Minibinder mutations against a dUTPase

The target is dUTPase from Secundilactobacillus collinoides.

Target sequence: MLSVALDLAKMLQTAIQRRNQFLYENDIAISSDETMRGNYVRLDVALAELANAMGWFELTTTPKTADEETTLRNAYLKAMDGFFQVAAKQTWSQLIVQSDDKLAALTSARKAKSLSQQYLSMKQFLYDAFLKHEQPAFEHAWHLFLKLGLVDLGFAGEELEQAFLAE

Starting binder sequence: MTKEELKKQLIEKAEEYGETFDEEDKNEIYDEFSKAKKDGEYPESDDPQIFVVSMAASNDIIKVIREVFKKNGVELYGDN

The predicted pose of the binder on its target:
């Protein structure tokens, strides 16, 4: 079985460096608690934007154009950045990096029978992570998110890595 | 726990929620249960949370699978 080419450690470090540079360049100072709340809200919004770009819950569908596929990938990567920022601020960065065996297992997971159910379950895990400070809930949401991209959306890991790092 | 016994428990619990499973889904659920049982409560190479959420068309189906797993010694996140 071929390994998934997705260097999450490098992507995470890049995300942290980009955010730090943005805050520095714009003289942004926010309390630690407000930063944590803001990170979760930004992730929540990014997931909703991703759902909107995917469009499964709309009562009409049309095949996606190349521009719409790029918009979808970018929405997915924006949500991924949201996971990175939450993890880094919450001191859960170690949960982001996955072994080759884990990535292979996630790629072998079944497609969701209901994307709506999977999406709402992922949101429930994230609310548990924030409201109850439950690290396992964050990890489950993260694994669901990786599986969404690699299986339900069918992105190649290399494509995600290259696009994320090029930003 | 035999495959047929787990399937029977799935059918009986699902009836309480007005739900059903097709046969292939029951086979997949048993396979996931067996892996989790061999690897312990939280197997490192598999994520039964991902399976349950991906398998379910509804929240009631998630509850059915979780209750049957818990009855048979496999606890998932949130079972307490």
């Amino acid at each position: 079985m071929l390994s998934v080419a997705l260097d999450l450690a490098k992507m995470l470090q890049t995300a942290i460096q980009r955010r730090n540079q943005f805050l520095y360049e714009n003289d942004i100072a926010i309390s630690s608690d407000e930063t944590m709340r803001g990170n979760y809200v930004r992730l929540d919004v990014a997931l909703a934007e991703l759902a909107n770009a995917m469009g499964w819950f709309e009562l009409t569908t049309t095949p996606k154009t190349a521009d719409e596929e790029t918009t979808l990938r970018n929405a997915y990567l924006k949500a991924m950045d949201g996971f990175f920022q939450v993890a880094a601020k919450q001191t859960w960065s170690q949960l982001i990096v996955q072994s080759d065996d884990k990535l292979a297992a996630l790629t072998s997971a079944r497609k969701a029978k209901s994307l709506s159910q999977q999406y709402l379950s992922m949101k429930q895990f994230l609310y548990d992570a924030f409201l109850k400070h439950e690290q396992p809930a964050f990890e489950h949401a993260w694994h669901l998110f990786l599986k969404l991209g690699l299986v339900d959306l069918g992105f190649a890991g290399e494509e995600l890595e290259q696009a994320f790092l090029a930003e | 726990m035999t495959k047929e016994e787990l399937k029977k428990q799935l059918i009986e619990k699902a009836e309480e929620y007005g739900e059903t499973f097709d046969e292939e889904d029951k086979n997949e659920i048993y396979d996931e249960f067996s892996k989790a049982k061999k690897d312990g409560e939280y197997p490192e190479s598999d994520d039964p949370q991902i399976f349950v959420v991906s398998m379910a068309a509804s929240n009631d189906i998630i509850k059915v699978i979780r209750e049957v797993f818990k009855k048979n010694g496999v606890e998932l996140y949130g079972d307490n």

All structures and binding outcomes here are computed predictions, with no measured affinity behind them.

Trial 1. Q: What does K38E/I62E/E75K do to the starting binder? A: The predicted effect is strongly negative, and the variant cannot be placed reliably on the target. Binder Lys38 and Glu75 have no lasting target contact, whereas Ile62, in helix 4, rests against target Gln117. Putting a charge there may be costly, but the three mutations cannot be separated. The starting binder remains the working design.

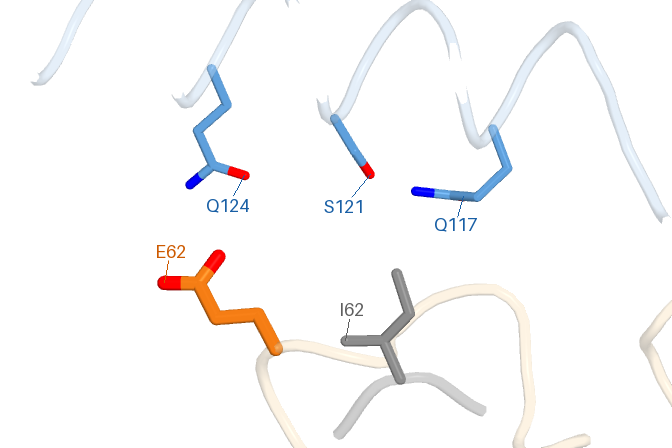
I62E overlaid on the earlier pose near target Gln117, Ser121 and Gln124, with the old side chain gray, the new one orange and target residues blue. Throughout, dashed lines are the polar contacts of just the one model drawn; the text counts only contacts that most of the models share.

Trial 2. Q: How do the loop mutations T20S/E44D/A57D fare? A: The variant is superior by the score and becomes the working design. Binder position 20 stays clear of the target, and 44 still grazes target Lys102. Where Ala57 leans on target Lys113, Asp57 only brushes Lys113, Ser114 and Gln117. Binder Asp47 gains a hydrogen bond to target His140, while Ile50 loses target Leu144. An acid may suit the lysine-bearing target loop, but no single mutation can be credited.

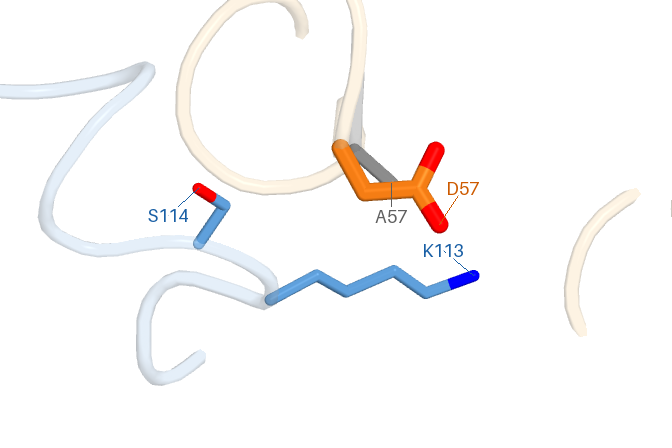
A57D beside target Lys113 and Ser114.

Trial 3. Q: What follows from M55W, in helix 3? A: A large negative effect is predicted, so Met55 stays. Both side chains lie against target Arg110 and Lys113, while binder Asp46 replaces Asp47 at target His140 and His143. The contacts do not explain the drop, though a rigid indole may fit less easily than flexible methionine.

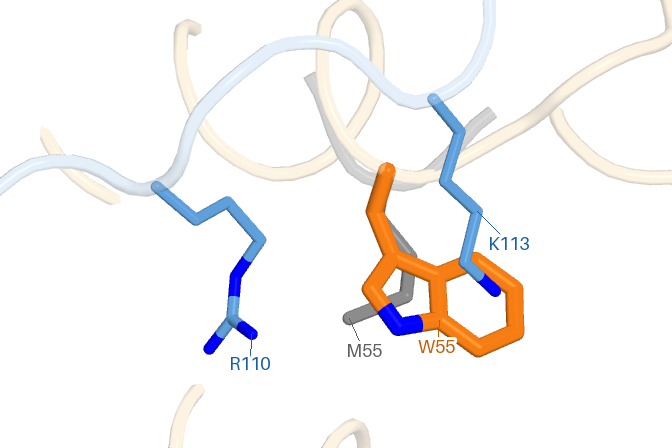
M55W with target Arg110 and Lys113.

Trial 4. Q: How does E28Q/E41V/D47P compare with the working design? A: It is far inferior by the score and is dropped. In binder helix 2, Gln28 reduces the salt bridge with target Arg110 to a hydrogen bond. In helix 3, Pro47 gives up the aspartate's hydrogen bonds to target His140 and His143 and just skims Ala105. Position 41 stays out of contact. Losing acids that face basic residues is a plausible cause.

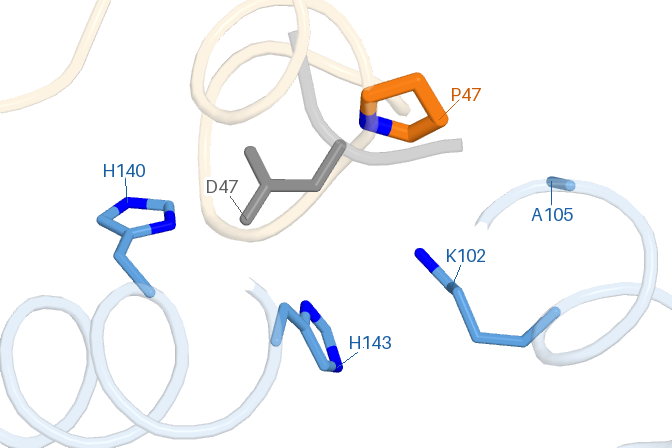
D47P with target Lys102, Ala105, His140 and His143.

Trial 5. Q: What happens with S54Y, in helix 3? A: The predicted effect is about neutral, and Ser54 is retained. The serine's hydrogen bond to target Lys147 gives way to tyrosine packing against Ala109, Ala112 and Lys147. Contact with target Arg110 and the backbone hydrogen bond to Lys113 both survive. Added surface may offset the lost polar bond.

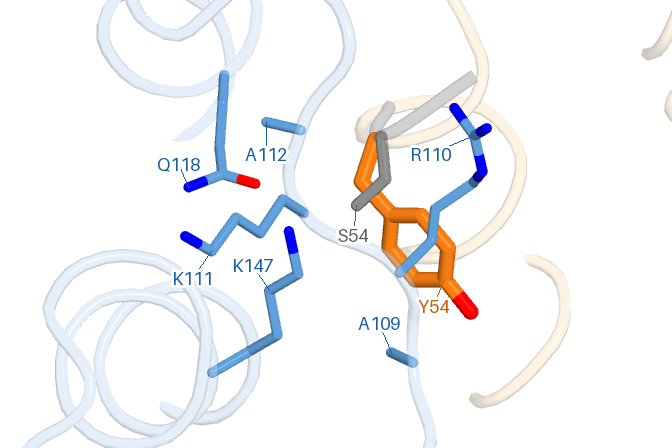
S54Y among target Ala109, Arg110, Lys111, Ala112, Gln118 and Lys147.

Trial 6. Q: What comes of D25P/I62T/Y77T? A: By the score it is much inferior, with no dependable binding position, and it is discarded. In the working design, Asp25 pairs with target Lys113, Ile62 meets target Gln117, and the loop residue Tyr77 covers target Phe125, Glu134, Pro136, Ala137 and His140. Threonine is probably too small for that patch, and proline removes a charge and may distort helix 2.

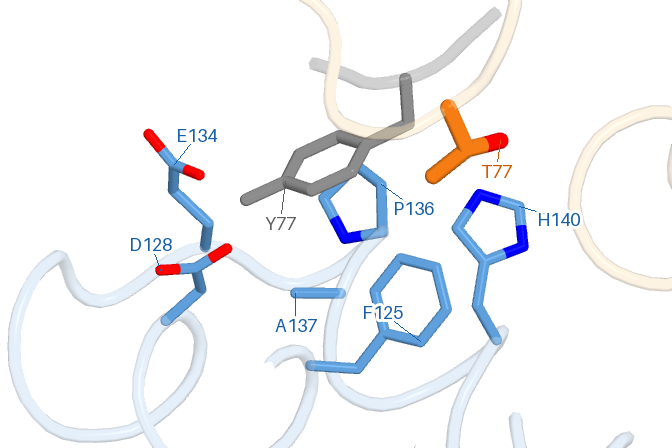
Y77T overlaid on the earlier pose, with target Phe125, Asp128, Glu134, Pro136, Ala137 and His140.

Trial 7. Q: What does the loop mutation A56D do? A: Its predicted effect is heavily negative, and Ala56 stays. Either residue only grazes target Lys113, Ser114 and Gln117, while binder Asp47 loses contacts with target His140 and His143. The local contacts offer little explanation, although the new carboxylate gains no salt bridge to repay any loss of surrounding water.

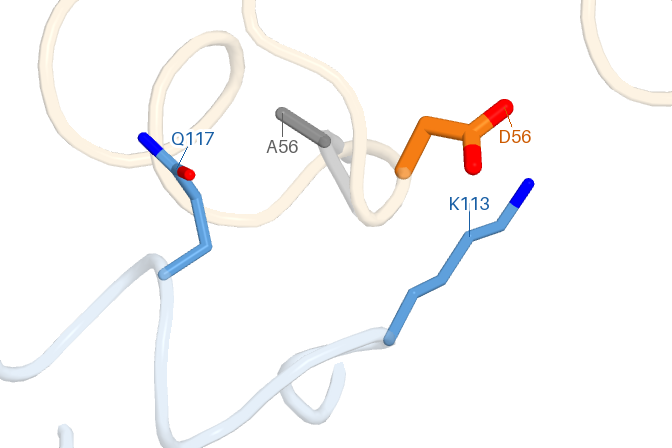
A56D near target Lys113 and Gln117.

Trial 8. Q: How does E75K fare alone? A: The predicted effect is positive, and it joins the working design. Neither residue at this loop position holds a target contact, so the benefit is presumably indirect. Binder Asp46 takes over from Asp47 at target His140 and bridges to Lys102, but a similar exchange accompanies the drop in trial 3. The result also suggests that K38E, I62E or their combination with E75K causes the loss in trial 1.

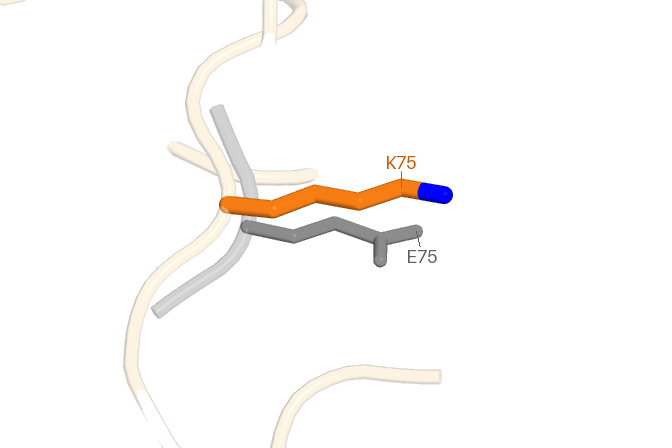
E75K, with no target residue close enough to be drawn.

Trial 9. Q: What is the result of Q49Y, in helix 3? A: The variant is inferior by the score, so Gln49 remains. Glutamine touches both target Phe125 and His140, whereas tyrosine keeps only Phe125. Binder Tyr77 also loses its hydrogen bond to target Asp128, suggesting that another ring disturbs this shared patch.

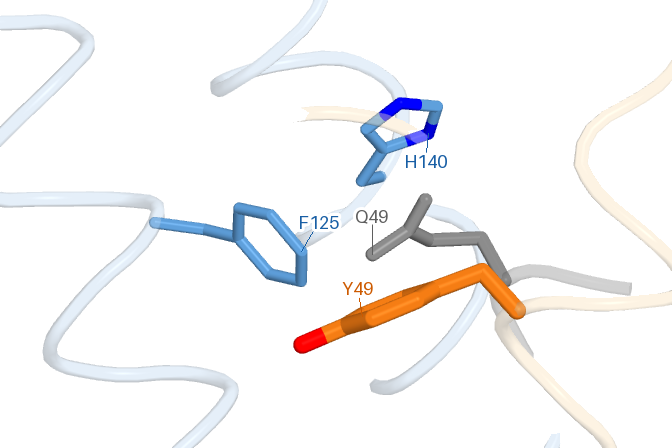
Q49Y with target Phe125 and His140.

Trial 10. Q: What does D25A change in helix 2? A: The predicted effect is negative, and Asp25 is kept. Alanine loses the salt bridge to target Lys113 and makes no lasting contact. Binder Asp57 pairs with that lysine instead, but Met55 loses touch with it. The substitute bridge apparently does not make up the difference.

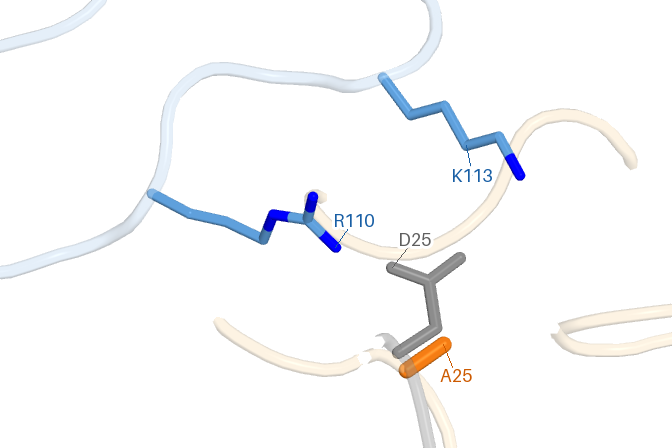
D25A near target Arg110 and Lys113.

Trial 11. Q: Where does D46T/V53H/Y77M stand? A: Far inferior by the score, it is set aside. In the binder loop, Thr46 loses the aspartate's bonds to target Lys102, His140 and His143. In helix 3, His53 hydrogen-bonds to target Ser121 and reaches Phe125, but gives up the valine's contact with Gln118. Met77 retains much of the tyrosine's packing without its hydrogen bonds to target Asp128 and Glu134. The polar losses probably outweigh the gain.

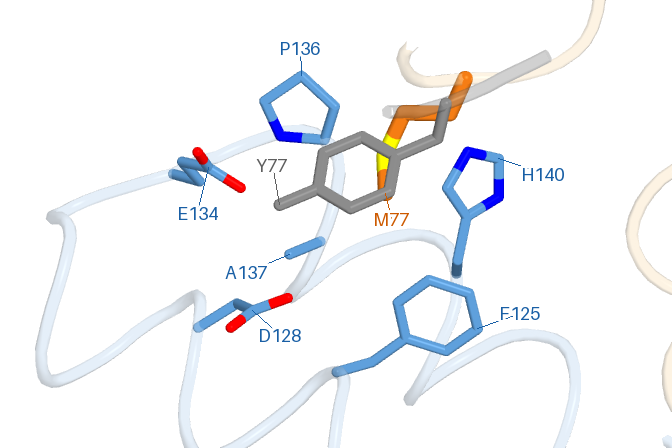
Y77M with target Phe125, Asp128, Glu134, Pro136, Ala137 and His140.

Trial 12. Q: What about D47A/M55Y/Y77F? A: The predicted effect is sharply negative, and none is adopted. Binder Ala47 cannot form the salt bridge to target Lys102. Tyr55 meets target Arg110 and Lys113 as methionine does. Phe77 preserves the ring's packing but lacks the hydroxyl that bonds to target Asp128 and Glu134. Both lost polar interactions may matter, as may a ring at 55, given trial 3.

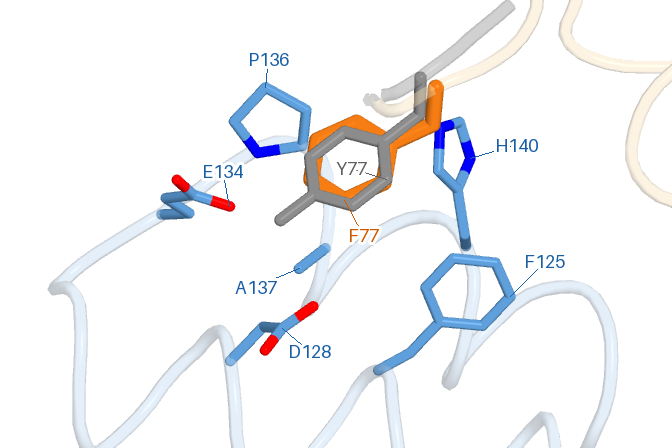
Y77F with target Phe125, Asp128, Glu134, Pro136, Ala137 and His140.

Trial 13. Q: How does I50H/V53L/I62S perform? A: The score rates it greatly inferior, leaving the working design unchanged. In binder helix 3, His50 keeps target His143 but loses the isoleucine's contacts with Leu106 and Leu144. Leu53 keeps target Leu144 and trades Gln118 and Ser121 for Phe125. Ser62 falls out of contact, and binder Asp46 loses target Lys102 and His140. A poorer fit against the target's leucines is a likely contributor.

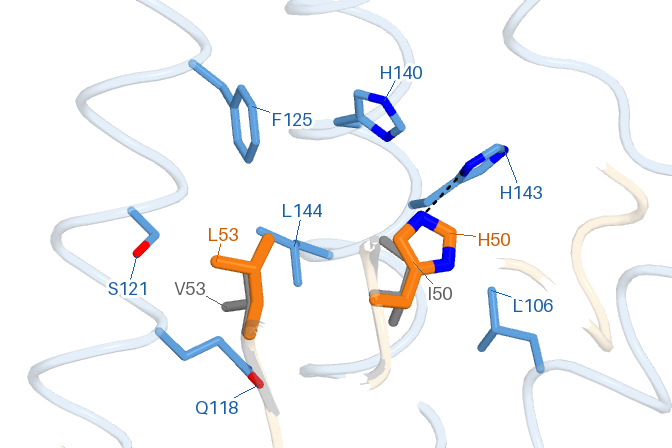
V53L and I50H among target Leu106, Gln118, Ser121, Phe125, His140, His143 and Leu144.

Trial 14. Q: What results from Q49E/S58D/Y77Q? A: The prediction is a large negative effect, so the variant is left behind. The binder sits differently, with Glu49 hydrogen-bonding to target His140 and His143 and Asp58, like the serine, just reaching target Gln117. Gln77 abandons the tyrosine's patch and only skims target Glu139. Losing that aromatic anchor may permit the shift.

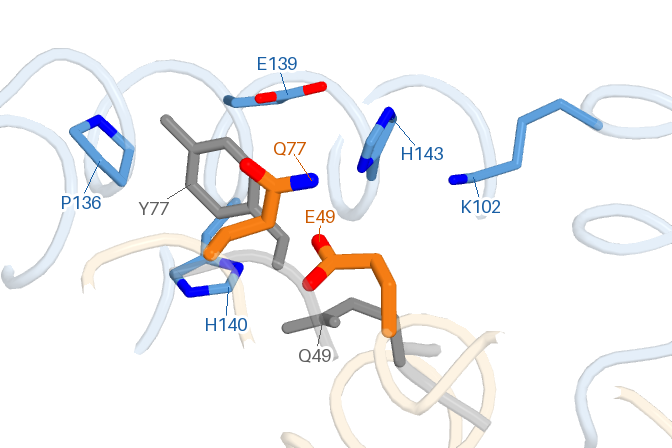
Y77Q and Q49E, with the old binder overlaid on the new pose near target Lys102, Pro136, Glu139, His140 and His143.

Trial 15. Q: What does F51W do in helix 3? A: It is inferior by the score, by a wide margin, and Phe51 stays. Tryptophan presses against target Arg110, which phenylalanine only brushes. However, binder Asp46 loses its hydrogen bond to target His140, and Val53 loses target Gln118. Despite some gains elsewhere, the larger ring may unsettle the helix.

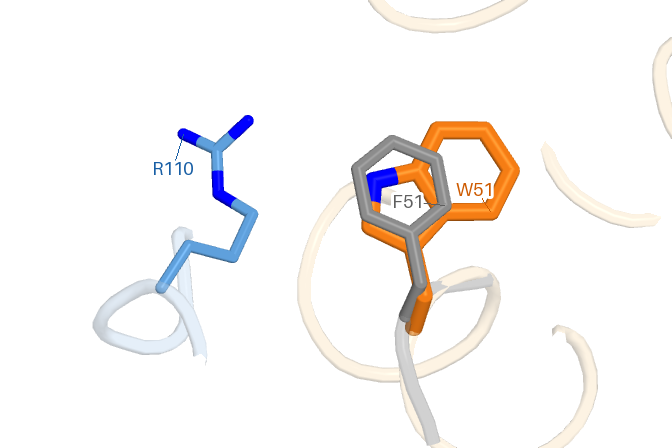
F51W beside target Arg110.

The best design overall carries T20S/E44D/A57D/E75K. It is far superior to the start by the score, and its interface is confidently predicted.

Final binder sequence: MTKEELKKQLIEKAEEYGESFDEEDKNEIYDEFSKAKKDGEYPDSDDPQIFVVSMADSNDIIKVIREVFKKNGVKLYGDN

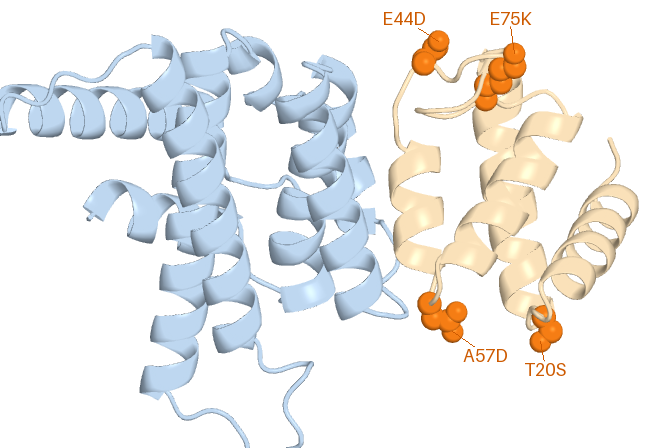
The final complex, with the target pale blue, the binder pale orange and side chains that differ from the start as orange spheres.

Against this target, the predictions favor binder acids facing basic residues: Asp25 for target Lys113, Glu28 for target Arg110, and Asp46 and Asp47 for target Lys102, with Asp46 also bonding to target His140 and His143. They favor compact hydrophobic side chains on helix 3, with Ile50 and Val53 meeting target Leu144, and flexible Met55 along target Arg110 and Lys113. Binder position 54 accepts serine or tyrosine, both keeping the backbone bond to target Lys113, while Asn59 bonds to target Gln117. Binder Gln49 and Tyr77 share target Phe125 and His140, and the tyrosine's hydroxyl reaches target Asp128 and Glu134.

Single mutations argue against tryptophan at binder positions 51 or 55, tyrosine at 49, aspartate at 56 and alanine at 25. The case for keeping 28, 46, 47, 50, 53 and 77 is less direct, since they change only alongside other positions. The favored mutations all lie in loops at or beyond the edge of the interface, so the predictions favor preserving the central contacts and varying their surroundings.